Designing a minibinder against PduO

The target was the cob(I)alamin adenosyltransferase PduO from Enterobacteriaceae, or possibly one domain of it: MVVSIVDAHGTETVTWRMPDALLVSSELAPKKAWTAVAMKTATHELATTVQPGAALYGLESHLQGKVVTFGGGYPLWRDGQLIAGLGISGGSVEQDMAIAQAAMAAINVRTHQ

The starting design was an 81-residue minibinder: SVEEEVELPGGRLYLYVPSSDPAIYELFFLLVDIAGALDSEEVGVRLAEILARRVTDDPERRREIVERFIDRYRRARAARQ

In silico complex, binder last:
Amino acid sequence: MVVSIVDAHGTETVTWRMPDALLVSSELAPKKAWTAVAMKTATHELATTVQPGAALYGLESHLQGKVVTFGGGYPLWRDGQLIAGLGISGGSVEQDMAIAQAAMAAINVRTHQ
Amino acid sequence: SVEEEVELPGGRLYLYVPSSDPAIYELFFLLVDIAGALDSEEVGVRLAEILARRVTDDPERRREIVERFIDRYRRARAARQ
Repeated sequence: MVVSIVDAHGTETVTWRMPDALLVSSELAPKKAWTAVAMKTATHELATTVQPGAALYGLESHLQGKVVTFGGGYPLWRDGQLIAGLGISGGSVEQDMAIAQAAMAAINVRTHQ
Repeated sequence: SVEEEVELPGGRLYLYVPSSDPAIYELFFLLVDIAGALDSEEVGVRLAEILARRVTDDPERRREIVERFIDRYRRARAARQ
């Protein structure tokens, strides 16, 4: 599993790469964190918006692999301010999301403004 | 660019050039809490020690940060038993 935090400008601040983490997770975790900040939206909430006929259809192609549109990325808000993005990759999408939610519950942040 | 790499029992930690926003450093404890959720007390303590140095220069404050993680983790584990 890989965990990444980016700041409000999308700049990486810390990445934790666990033993035997998949190489793809080393790419996806920072991209999930970046996507969450860039879109101000949890990455699982983007999935429906990028489907054919939806408002952001074509977003993935236009950004040429910079975005991730499945779960594990979260924007972090405090006092109405976007302060960071969290990205987790390495389990199933459901596992990544559950671990993120458990960790965020211990800290005073919101995933919506 | 990576400023520091730290080897630990739970893998490798990459610390990047410091952000201009000091609030970001408090959020590094998301990593500590993730280690706790993965039932990795040793890794969580080690992460808390490393990351507390980025939060404050005060040794007593650093120790309090680590102790809070240990207390929270052990209480959660005891409740599961």

The site combined an exposed strand edge with a hydrophobic face. The binder's second strand paired with the target's strand through backbone hydrogen bonds to T13, T15 and R17. Its first helix lay across target V3, I5, V14 and W16 and reached target I99, A103 and I107, while binder E26 formed a salt bridge with target R78.

All structures and changes in binding described here were computed, and none was checked by experiment. Every swap was in the binder, and each design was compared with the parent sequence, meaning the best one up to that point.

1. L15Y was predicted to be severely damaging. On the binder's second strand, leucine had packed against target V14, and tyrosine did too. However, the first helix lost contacts with target T13, I83 and A84, while picking up target I5. The larger ring may have disturbed how the helix sat against the strand.

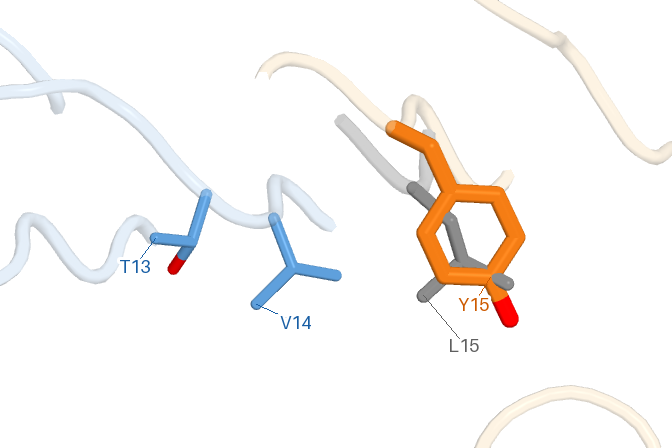
L15Y beside target T13 and V14, with the old side chain gray, the new one orange and target residues blue. In every panel, a dashed line is a polar contact in that particular model; the discussion ignores those that don't recur across predictions.

2. With G10F/L13S, computed binding went down steeply. Binder G10, in a loop, had made a backbone hydrogen bond to target W16, and L13, on the second strand, had rested on target V14 and W16. The variant could not be placed reliably on the target. Serine offered little hydrophobic surface and phenylalanine may have strained the loop, but their effects could not be separated.

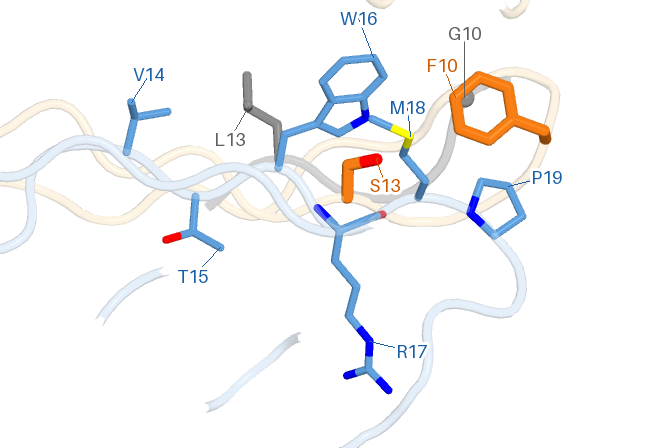
G10F/L13S laid onto the earlier design's pose, near target V14, W16 and R17.

3. G10A/L27E was predicted to be strongly deleterious. Alanine kept the loop's backbone bond to target W16. In the first helix, L27 had touched target I83, whereas glutamate lay against target I5 and T13, and binder L30 lost target A103 and M104. A charge in such nonpolar surroundings was a plausible cause, although it was not tested alone.

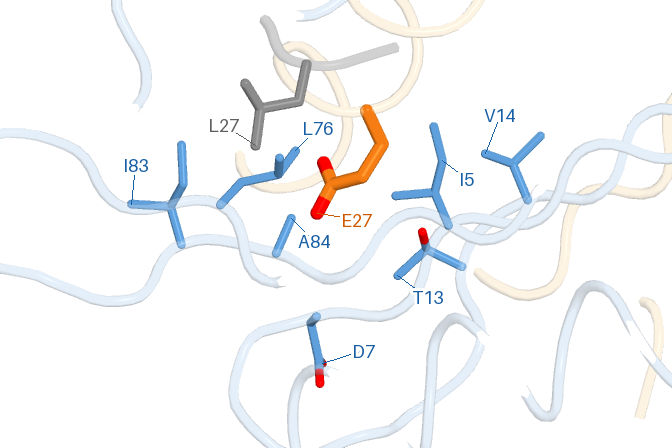
L27E among target I5, T13, I83 and A84.

4. The pair P9K/A37L was predicted to be neutral. Both loop residues had only grazed the target. Lysine made no lasting contact, but leucine reached target M1, W16 and M18, and the binder shifted. Binder L8 gained target W16, while the G10 hydrogen bond and the E26 salt bridge disappeared. Gains and losses apparently cancelled, and the parent sequence was kept.

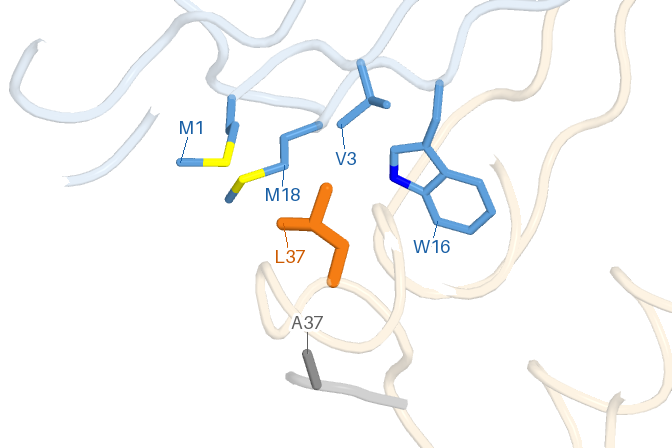
A37L near target M1, W16 and M18, with the old binder laid onto the new pose.

5. Computed binding went down with L31I. This leucine in the first helix had contacted target V3, I5, V14 and W16, and isoleucine kept all but V3. Branching close to the backbone probably shortened its reach and suited the helix less well, even though the two side chains were equal in size.

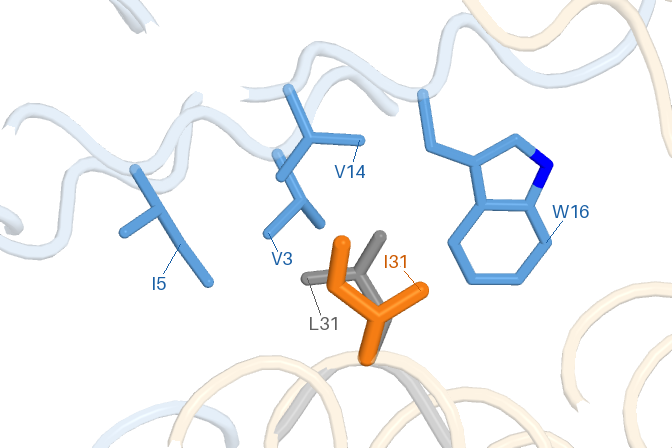
L31I facing target V3, I5, V14 and W16.

6. Y14H was predicted to be tolerated, with no clear gain, and was not carried forward. Histidine preserved the strand's backbone pairing with target T15 but gave up the tyrosine's packing against it. Small contacts came and went elsewhere. The pairing probably mattered more here than the exact shape of the ring.

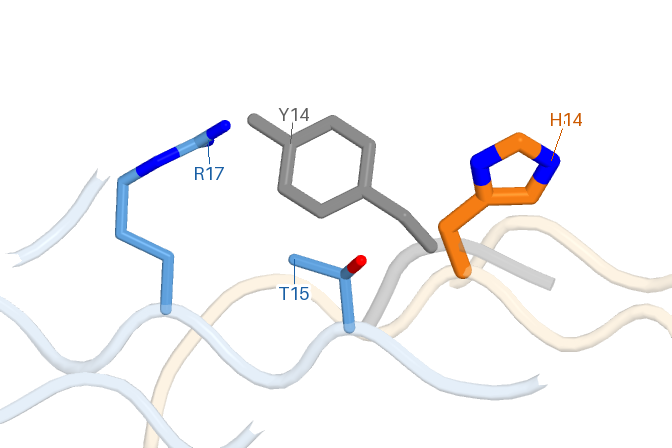
Y14H beside target T15 and R17.

7. R12K/A23E was predicted to be advantageous and became the parent sequence. On the second strand, lysine retained the arginine's backbone bond to target R17. In the first helix, alanine had made no persistent contact, while glutamate came just within reach of target R78 and I83. An acid near that arginine may have been favorable even without a settled salt bridge, but this design alone could not credit either swap.

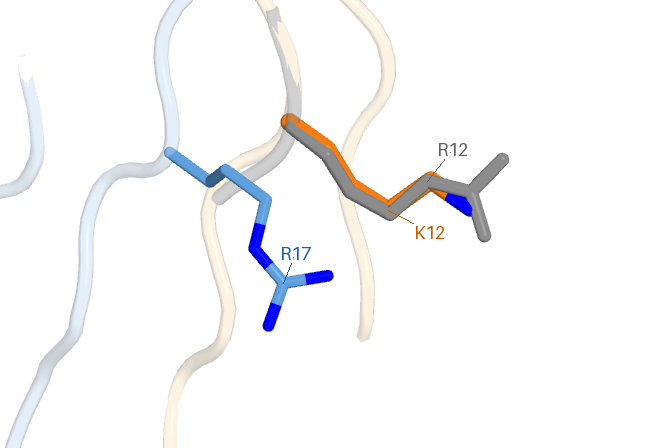
R12K next to target R17.

8. For G11Q/Y14W, the prediction was a large drop in binding. Binder G11, at the start of the second strand, had sat loosely near target W16 through P19. Binder Y14 had paired with target T15 and hydrogen-bonded to target R17. No trustworthy pose emerged for the variant. Losing glycine's flexibility or adding tryptophan's bulk could each have upset the strand pairing.

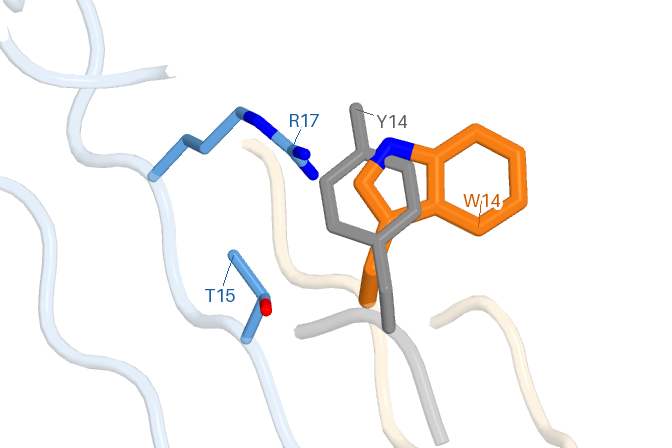
Y14W beside target T15 and R17.

9. V17I was predicted to be highly damaging. In the loop after the second strand, both valine and isoleucine touched target T13, though the distant binder L38 lost target M1 and I99. These contacts did not explain so large a penalty for one extra carbon.

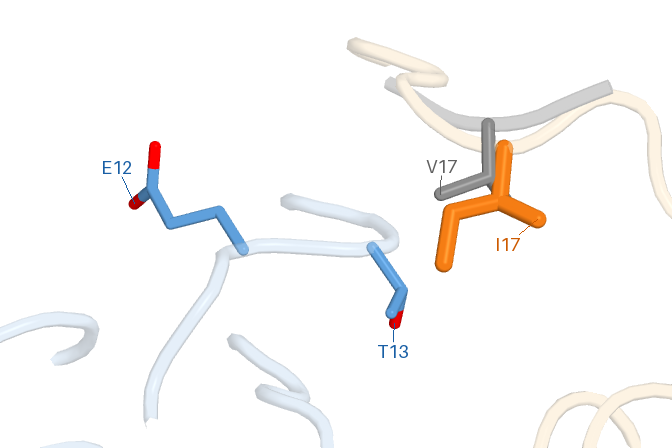
V17I near target E12 and T13.

10. D33L lowered computed binding. Aspartate in the first helix had lain against target A103 and A106, and leucine met the same residues. Binder R72 gained a hydrogen bond to the backbone of target A106, and binder L31 gained target I5, while binder L38 lost target M1. The contacts gave no clear reason for the decline.

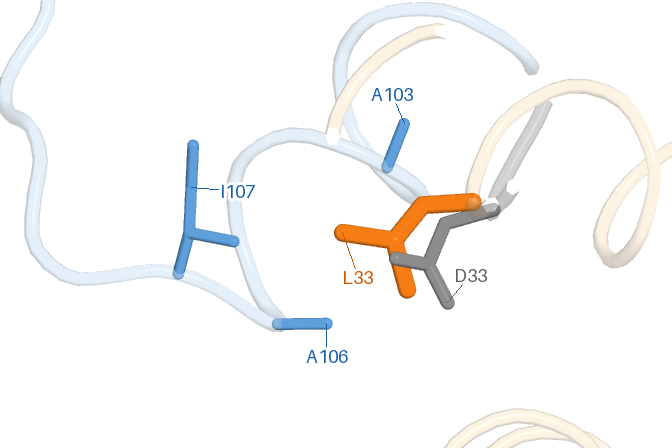
D33L beside target A103, A106 and I107.

11. L15V/A37L was predicted to be deleterious. Valine only brushed target V14, against which the strand's leucine had packed. Loop residue 37 traded target I99 for M1 and W16, and the binder moved, losing the G10 hydrogen bond. Since A37L had appeared in a neutral design, suspicion fell on the shortened strand residue, although the parent sequence and the accompanying swap both differed.

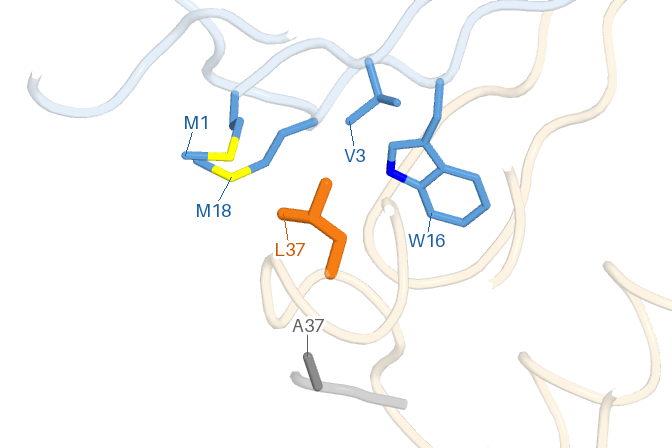
A37L near target M1, V3 and W16, with the old binder laid onto the new pose.

12. With E23S, computed binding went down. Glutamate had reached lightly toward target R78 and I83, whereas serine held no regular contact. This single swap suggested that the long acidic side chain was useful and had contributed to the gain in design 7.

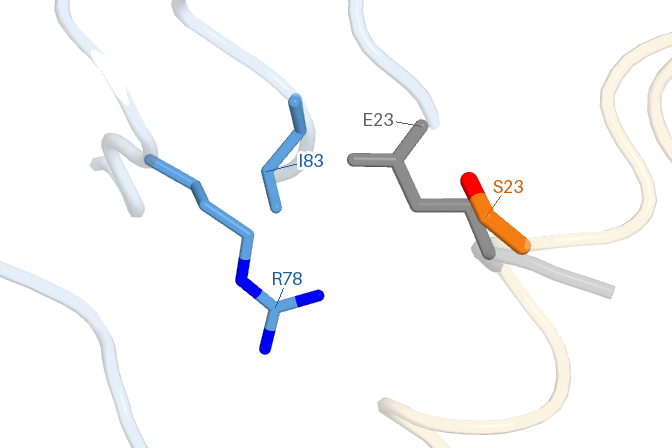
E23S near target R78 and I83.

13. I34A was predicted to be beneficial and became the parent sequence. Isoleucine in the first helix had packed against target V3, W16, I88, I99 and A103, while alanine scarcely reached I99. The binder settled into a new position, in which L8 met target W16 and V17 made a backbone bond with target E12, although L13 and L15 left target V14. Binder L27 and L31 now lay against target L86 and the target's helix, and binder E23 formed a salt bridge with target R78. The bulky isoleucine had probably held the binder away from a better overall fit.

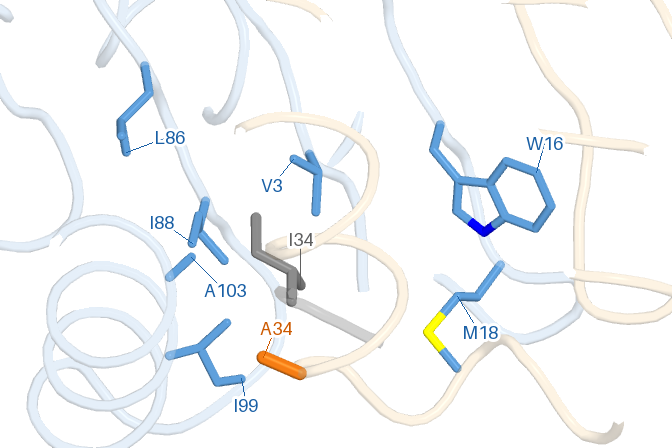
I34A facing target V3, W16, I88, I99 and A103.

14. G10Y/D21Y was predicted to be damaging. Tyrosine at 10 kept the backbone bond to target W16. In the loop before the first helix, D21 had formed a salt bridge with target R78, and tyrosine instead hydrogen-bonded to target Q81 and touched target I83. Binder L8 lost target W16, and binder E23 lost target I107 and N108. The missing charge pair may have mattered, but neither swap was isolated.

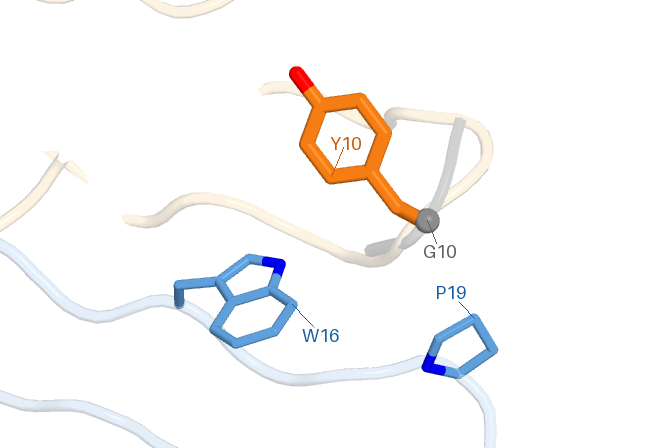
G10Y near target W16 and P19.

15. Computed binding fell with E23D/I24F, both in the first helix. Aspartate kept the salt bridge to target R78 but lost glutamate's packing on target I107 and its hydrogen bond to the backbone of target N108. Phenylalanine added target D7 and A84 to the isoleucine's contacts with I5 and I83. Either the shorter acid or crowding by the ring could have outweighed that extra surface.

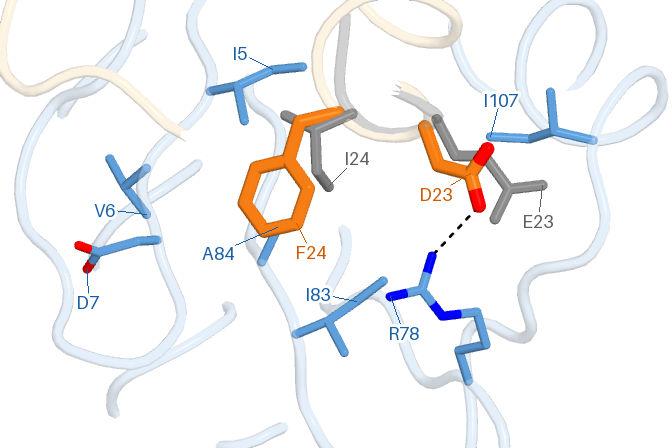
E23D/I24F among target I5, D7, R78, I83 and I107.

16. Y25D was predicted to be deleterious. From the first helix, tyrosine had covered target T13 and V14, whereas aspartate made no stable contact. Binder I24 also exchanged target I5 for A84. The small charged side chain presumably could not replace the ring's packing over the target strand.

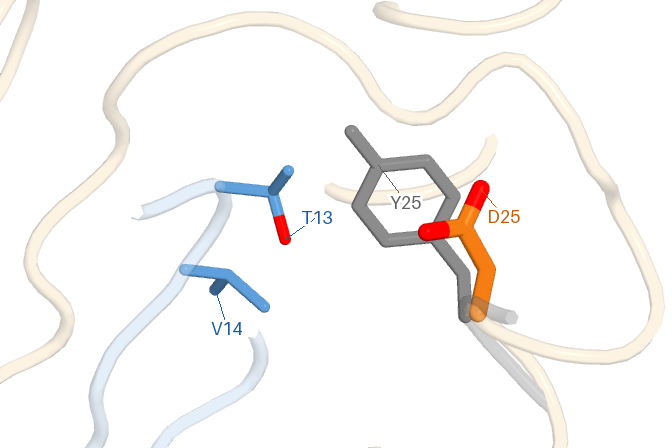
Y25D beside target T13 and V14.

The best sequence overall was design 13, which carried R12K/A23E/I34A and was predicted to bind far better than the starting design, with a confidently modelled interface: SVEEEVELPGGKLYLYVPSSDPEIYELFFLLVDAAGALDSEEVGVRLAEILARRVTDDPERRREIVERFIDRYRRARAARQ

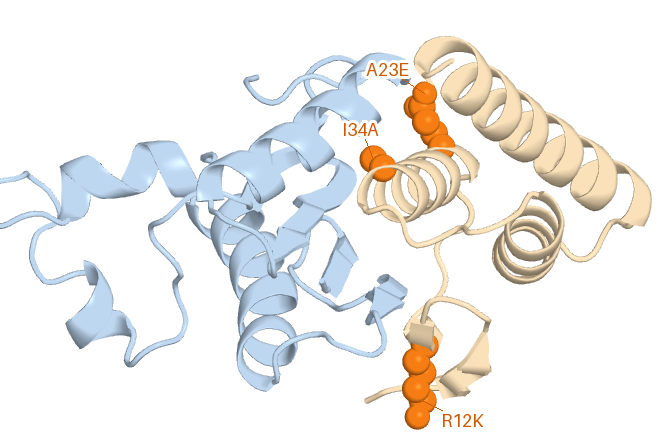
The final complex, with the target pale blue, the binder pale orange and side chains that differ from the start as orange spheres.

The predictions favored a binder that paired with the target's strand edge through the backbones of K12, Y14, Y16 and V17 and covered the adjoining face with nonpolar side chains. Binder L27, F28 and L31 carried most of that packing, against target V3, I5, V14, L86 and A103, while binder L8 and L13 helped cover target W16. Binder Y25 shielded target T13 and V14. Near target R78 the predictions favored acids at binder 21 and 23, with glutamate at 23 long enough to reach target I107 and N108 as well. A small residue at binder 34 appeared to let the helix settle.

The single swaps to avoid, by these predictions, were L15Y, V17I, L31I, D33L, E23S and Y25D, though L31I and the first two were tested only in the earlier pose, as were D33L and E23S. Replacing binder G10 or G11, or putting a charge at binder 27, also looked unfavorable, but only in combination with other swaps.